# Designing a nanobody against a MarR family regulator

The target is a MarR family transcriptional regulator from Priestia.

Target sequence: MNDESKDWRRHLSQKESLICFRLSLDMMKEERINLTEKEMMEVCGYKHMKSFKNHLSKLIEKGIIVIKKDEDYVDKPYCFDPDYVEYNEVGPRMYFRPLRNLQYTT

Starting nanobody, numbered sequentially: QVQLQESGGGLVQAGGSLRLSCAGSGRTLSTNDVAWFRQAPGKEREFVSSIDSDDKDIVYRDSVKGRFTIARDNAANAVYLQMNSLKPEDTAVYYCAAYDISTNESYWGQGTQVTVSS

Predicted starting complex, target first:
Amino acid sequence: MNDESKDWRRHLSQKESLICFRLSLDMMKEERINLTEKEMMEVCGYKHMKSFKNHLSKLIEKGIIVIKKDEDYVDKPYCFDPDYVEYNEVGPRMYFRPLRNLQYTT
Amino acid sequence: QVQLQESGGGLVQAGGSLRLSCAGSGRTLSTNDVAWFRQAPGKEREFVSSIDSDDKDIVYRDSVKGRFTIARDNAANAVYLQMNSLKPEDTAVYYCAAYDISTNESYWGQGTQVTVSS
């Protein structure tokens, strides 16, 4: 039985949740977000990179989004962690899972 | 099962217009963030436009700004994407997705084909 209070999504702010939703729509194989940092800001509706990056950094601290270097995608270094958000050809798949880095969410 | 159904796709000549519809069944869309994305054969999926639950935050990908308009019709339990000045590069399967912040659940449709001929 899943305890919904332990699901990683219950530990996101509203802004973080919306960012996850909107960025997942541009996710490609291996969960790479197929957007540059500027494009990520724009599709999430932010006008200022500092404001966007404040929220993005929280997702990175929580381990939902990770940085993975790839020489074919130098300007698109952000990926979802597939334990939480997995690429699917029809739409992103989000998994029930406790947030592994709970001590960093306070 | 809660489902989203896209409709309004078809074949149109460049410069033409289509209106896509994303209709909710078994769940109201009035409290959901709704987004359109598209995927052309052999290409990556891309975001097109979104509208939040209050109709205050509307976002367009730069390539469609000024040509596409997203709007919500709560009476019809639907979200529309009006596509004007269509170009061959707009050819794709168009999908709608909805996100409910209160349940933290997302829903996807099966897609509707848009083909723009030159």

All structures and outcomes here are computed predictions, untested by experiment.

## Design 1

Q: Does Y99→F make a better, worse or equivalent binder?

A: A better one, by prediction. In the binder's CDR3, Y99 rests against target S17 and F21; phenylalanine keeps both and adds L18. Losing the hydroxyl probably suits this largely nonpolar helix face. Binder N104 also gains a hydrogen bond to target R9's backbone. This design becomes the parent sequence.

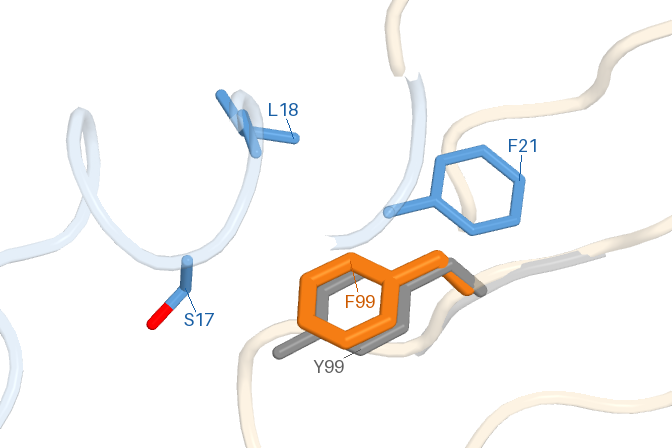
Y99→F, with the old side chain gray, the new one orange, and target S17, L18 and F21 blue. Dashes in these pictures mark polar contacts in a single prediction; the text goes by what most predictions agree on, which may be fewer bonds.

## Design 2

Q: Would one expect D33→R + V59→P + S102→D to bind less well than the parent sequence?

A: Yes, far weaker binding is expected, and no reliable complex emerges. Binder D33 (CDR1) had paired with target R22, V59 (CDR2) lay against target V43, and S102 (CDR3) had no lasting partner. Arginine may repel R22 and proline may distort the binder's backbone, but neither effect is isolated.

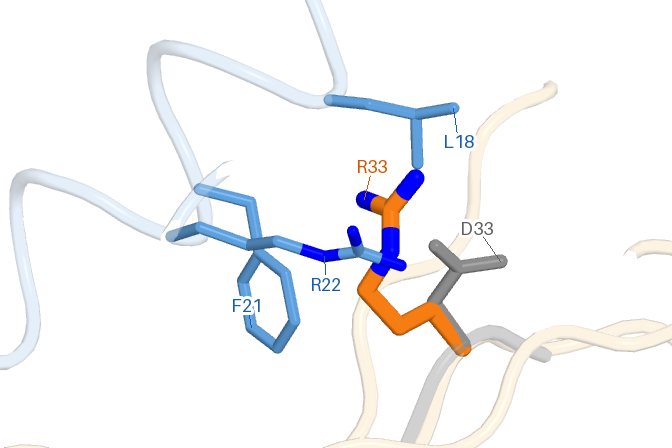
D33→R laid onto the earlier pose, with target L18, F21 and R22.

## Design 3

Q: What's the binding verdict on D33→S + D52→W + A97→V?

A: Unfavorable: much weaker predicted binding, with the binder's placement uncertain. Serine removes the charge that met target R22, which D52 (CDR2) only grazed. Tryptophan there, or valine where A97 (CDR3) met target F21, might crowd the helix.

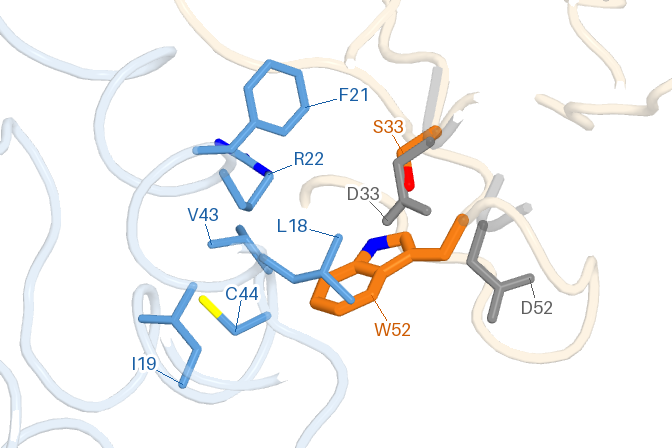
D33→S + D52→W with target L18, F21, R22 and V43.

## Design 4

Q: Is binding enhanced by S53→G + I101→L + S102→T?

A: No, predicted binding is essentially unaltered. In CDR3, L101 keeps target Q14 and adds L18, while the previously free position 102 now brushes target R10. Position 53 (CDR2) stays unengaged. These small additions bring no evident benefit, and the parent sequence stays.

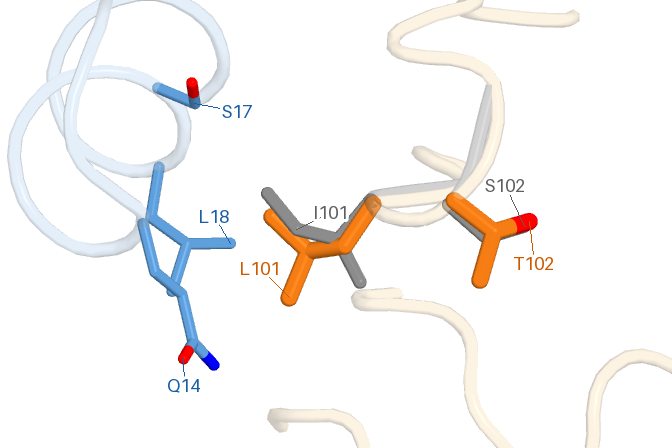
I101→L + S102→T with target Q14, S17 and L18.

## Design 5

Q: Tighter or looser binding after D100→N + N104→W?

A: Tighter, as modelled. In CDR3, N104 reached only target R9. Tryptophan instead nestles among target W8, L12, C20, V85, M94, Y95 and F96, and hydrogen-bonds to S17. Filling this hydrophobic pocket is the likely benefit, though the noncontacting N100 may contribute. Binder D57 also gains a salt bridge with target R22. Both substitutions carry forward.

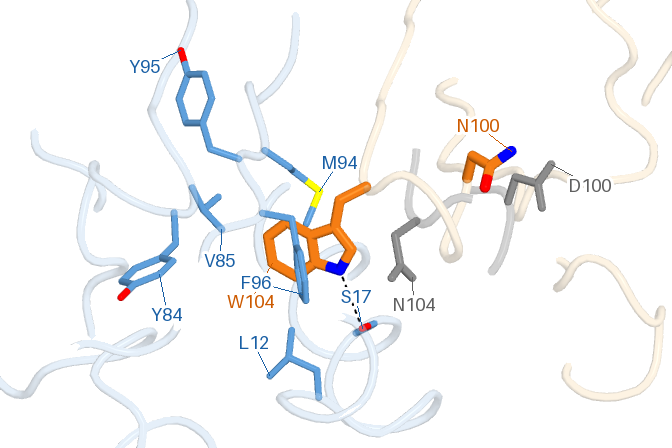
D100→N + N104→W with target L12, S17, V85, M94 and F96.

## Design 6

Q: Evaluate D55→E: better binder, worse binder, or equivalent?

A: Equivalent, by prediction. Neither acid holds a target contact from this CDR2 position, so the extra length probably matters little. The substitution is not kept.

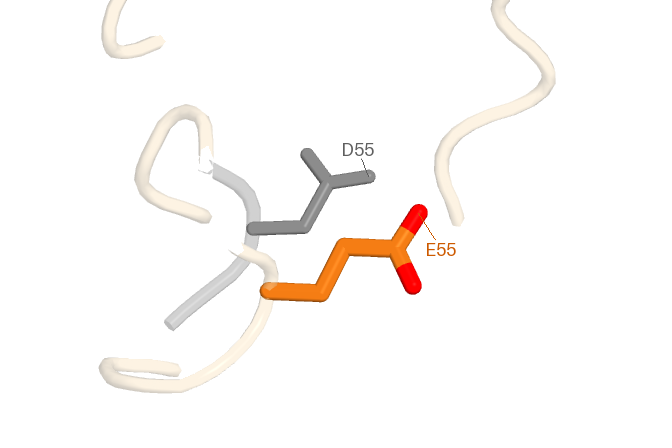
D55→E, with no target residue near enough to draw.

## Design 7

Q: Would one anticipate weaker binding from S106→G?

A: Yes, far weaker binding is predicted, with no dependable binding mode. In CDR3, S106 hydrogen-bonded to target P92's backbone. Glycine lacks the hydroxyl and may also make the loop too flexible.

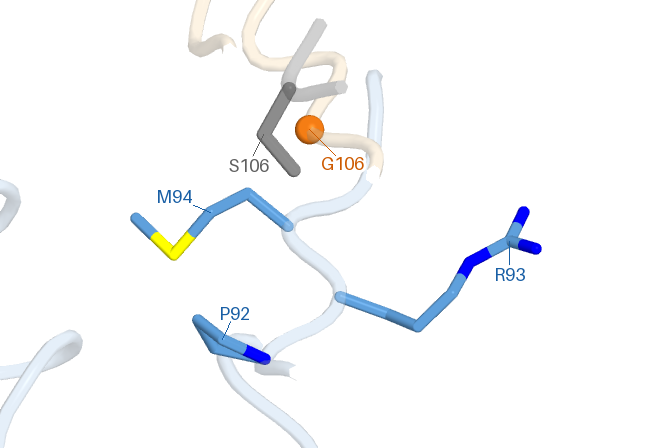
S106→G with target P92, R93 and M94.

## Design 8

Q: What's the verdict on S50→G + F99→D?

A: Unfavorable: computed binding is much weaker, and the complex is unresolved. Binder S50 (CDR2) hydrogen-bonded to target R22, while F99 lay against target S17, F21 and M94. Removing that hydroxyl and pushing a charge into a nonpolar patch could each be costly.

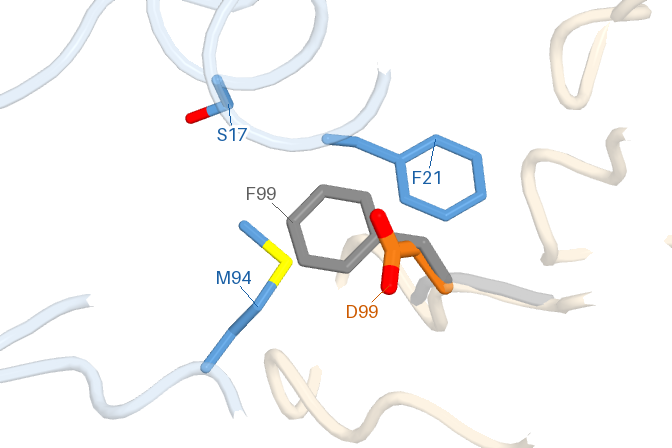
F99→D laid onto the earlier pose, with target S17, F21 and M94.

## Design 9

Q: Does S106→R enhance binding?

A: No, predicted binding is greatly diminished, and the binder cannot be placed reliably. Arginine, like glycine, replaces the serine that bonded to target P92. Since both shrinking and enlarging it fare badly, a small hydrogen-bonding side chain seems preferred.

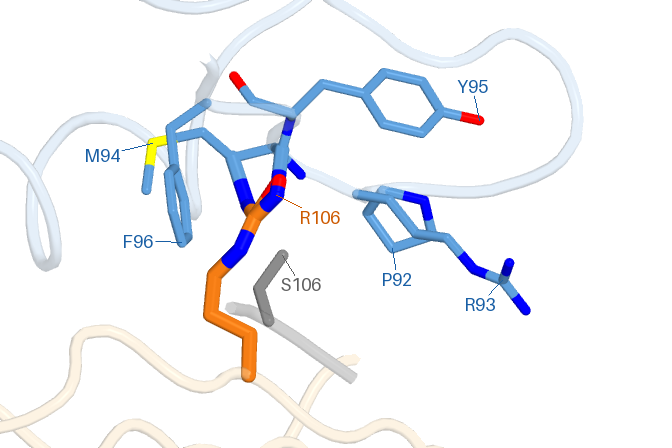
S106→R with target P92 through F96.

## Design 10

Q: Tighter or looser after T31→S + D54→E + I101→L?

A: Far looser, as modelled. Binder I101 touched target Q14, S17 and L18; leucine retains only L18. Binder D33 loses target L18, A97 loses target F21, and W104 loses its hydrogen bond to target S17. Positions 31 (CDR1) and 54 (CDR2) remain unengaged. Leucine may unsettle CDR3, but it is tolerated in design 4, so blame is uncertain.

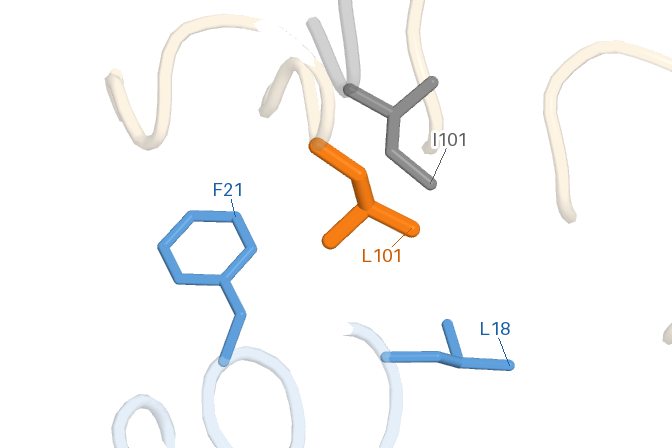
I101→L with target L18 and F21, the old binder laid onto the new pose.

## Design 11

Q: Evaluate T28→S + N32→L + D54→E: better, worse or equivalent?

A: Better, by prediction. None of these CDR1 and CDR2 positions holds a target contact before or after, so their contacts cannot explain it. The effect may be indirect: binder R45 gains target Y87, W104 gains target Y84, and D57 adds a backbone hydrogen bond with target R22. All three substitutions join the parent sequence.

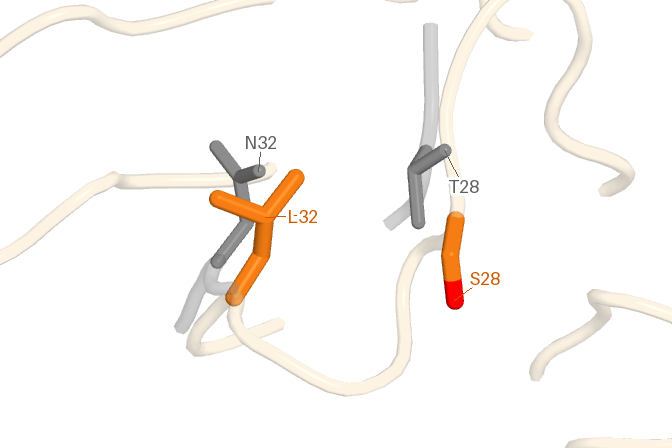
T28→S + N32→L, with no target residue close enough to show.

## Design 12

Q: Would one expect S102→W + T103→M + W104→T to weaken binding?

A: Yes, much weaker binding is expected, without a trustworthy complex. Binder S102 and T103 only skimmed target F96, whereas W104 filled the pocket that includes target L12, C20, Y84 and M94. Threonine is probably too small for it, though its two enlarged CDR3 neighbors may also interfere.

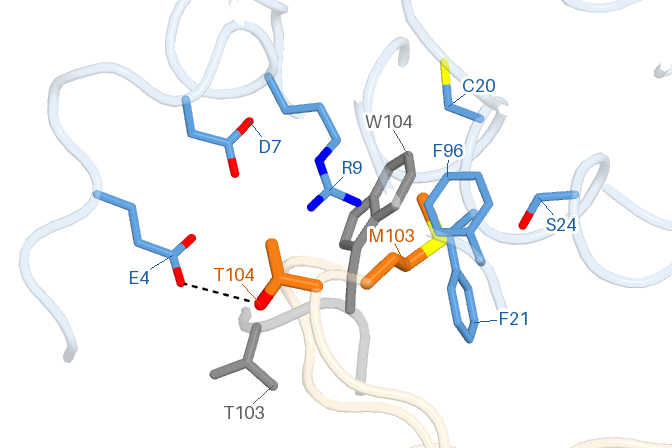
T103→M + W104→T with target R9, C20, F21 and F96.

## Design 13

Q: What's the binding verdict on D33→V + S102→T + E105→D?

A: Favorable: stronger predicted binding. By now binder D33 lies against target L18 and F21 without its original salt bridge. Valine keeps both contacts and plausibly suits these nonpolar partners better. In CDR3, T102 brushes target Q14 as well as F96, and position 105 stays unengaged. Binder W104 regains target Y95, while R45 loses target Y87. Credit cannot be divided, and all three carry forward.

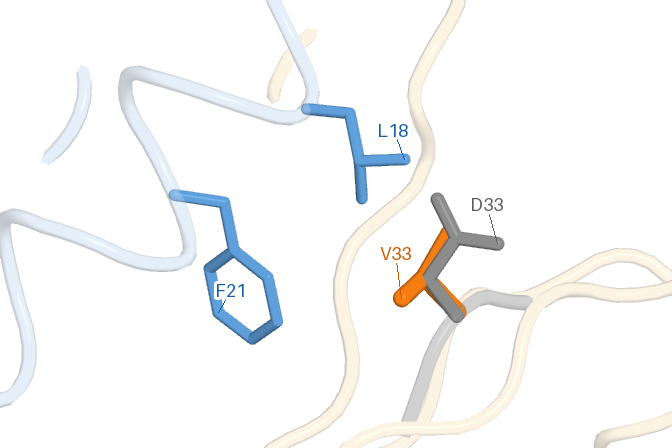
D33→V with target L18 and F21.

## Design 14

Q: Is binding enhanced by S53→G + I101→L + T102→I?

A: No, modelled binding is sharply diminished. L101 trades target Q14 for S17, I102 grazes target R9 instead of Q14 and F96, and position 53 remains free. The binder shifts: CDR3 gains target W8 and R9, while framework F37, E44 and R45 lose contacts with target L25, M28 and E89, respectively. Design 4 tolerates the first two substitutions, which points to I102 or the changed parent sequence.

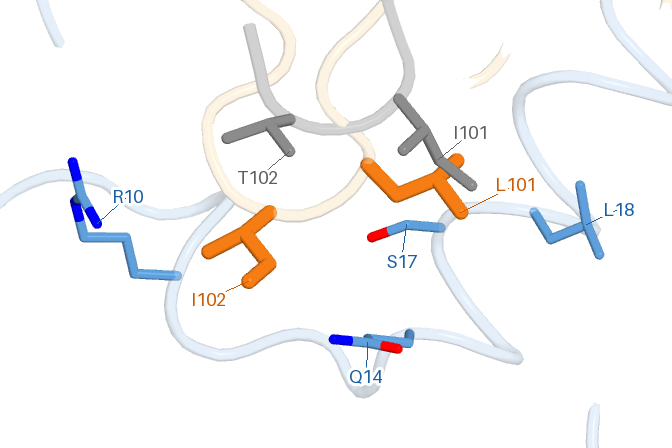
I101→L + T102→I with target R10, Q14, S17 and L18.

## Design 15

Q: Tighter or looser after F99→Y + I101→W?

A: Much looser, by prediction. Y99 gains a hydrogen bond to target S17 but loses M94, and W101 keeps target Q14 but loses L18. Binder F47, D57 and V59 also lose contacts with target R22. The new bond apparently cannot repay these losses, consistent with design 1, though tryptophan's bulk may share the blame.

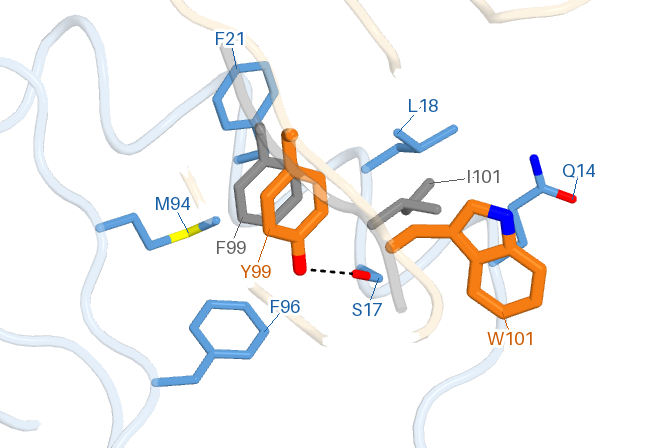
F99→Y + I101→W with target Q14, S17, L18, F21 and M94.

## Design 16

Q: Evaluate A35→G + I58→L + F99→P: better, worse or equivalent?

A: Far worse, as computed, with no credible bound arrangement. Binder A35 (CDR1) and F99 both leaned on target F21, while I58 (CDR2) only brushed target R22. Glycine and proline probably uncover F21 and may disturb the binder's backbone.

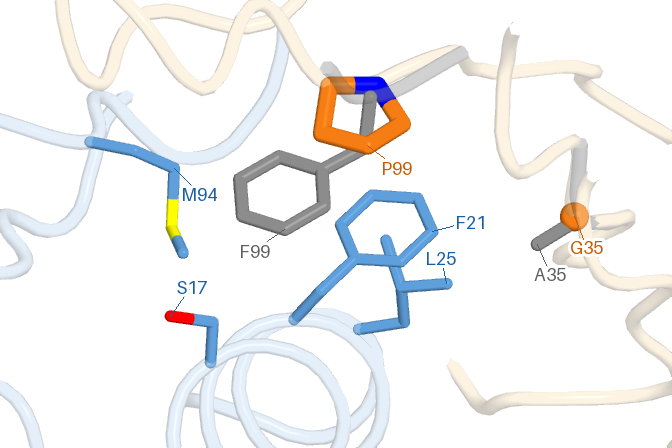
A35→G + F99→P laid onto the earlier pose, with target S17, F21, L25 and M94.

## What this target wants

Design 13 is the best overall, with far stronger predicted binding than the start and a confidently modelled interface. It carries T28→S + N32→L + D33→V + D54→E + Y99→F + D100→N + S102→T + N104→W + E105→D.

Final sequence: QVQLQESGGGLVQAGGSLRLSCAGSGRSLSTLVVAWFRQAPGKEREFVSSIDSEDKDIVYRDSVKGRFTIARDNAANAVYLQMNSLKPEDTAVYYCAAFNITTWDSYWGQGTQVTVSS

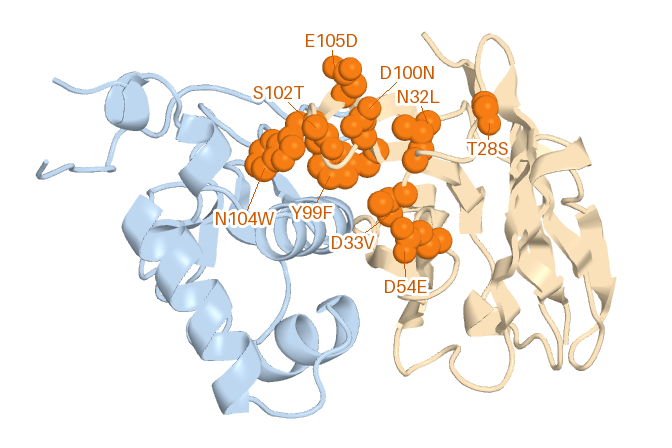
The final complex, target pale blue and binder pale orange, with side chains that differ from the start as orange spheres.

The predictions favor nonpolar cover for the target helix around L18 and F21: binder V33, F99 and I101, with small alanines at 35 and 97. They also favor a large aromatic at 104, where tryptophan fills the neighboring hydrophobic pocket and hydrogen-bonds to target S17.

Around this core, the favored designs keep polar partners: binder S50 and D57 for target R22, R61 for target D26, and R45 for the backbone of target N88 and E89. Hydrophobic binder F37, F47 and V59 together cover target L25 and V43, while W108 rests on the target's V90–P92 loop.

The predictions argue against replacing binder S106, even though its hydrogen bond is not among the final design's contacts. With less certainty, because these substitutions come in combinations, they also discourage arginine or serine at 33, aspartate or proline at 99, tryptophan at 101, and a small side chain at 104.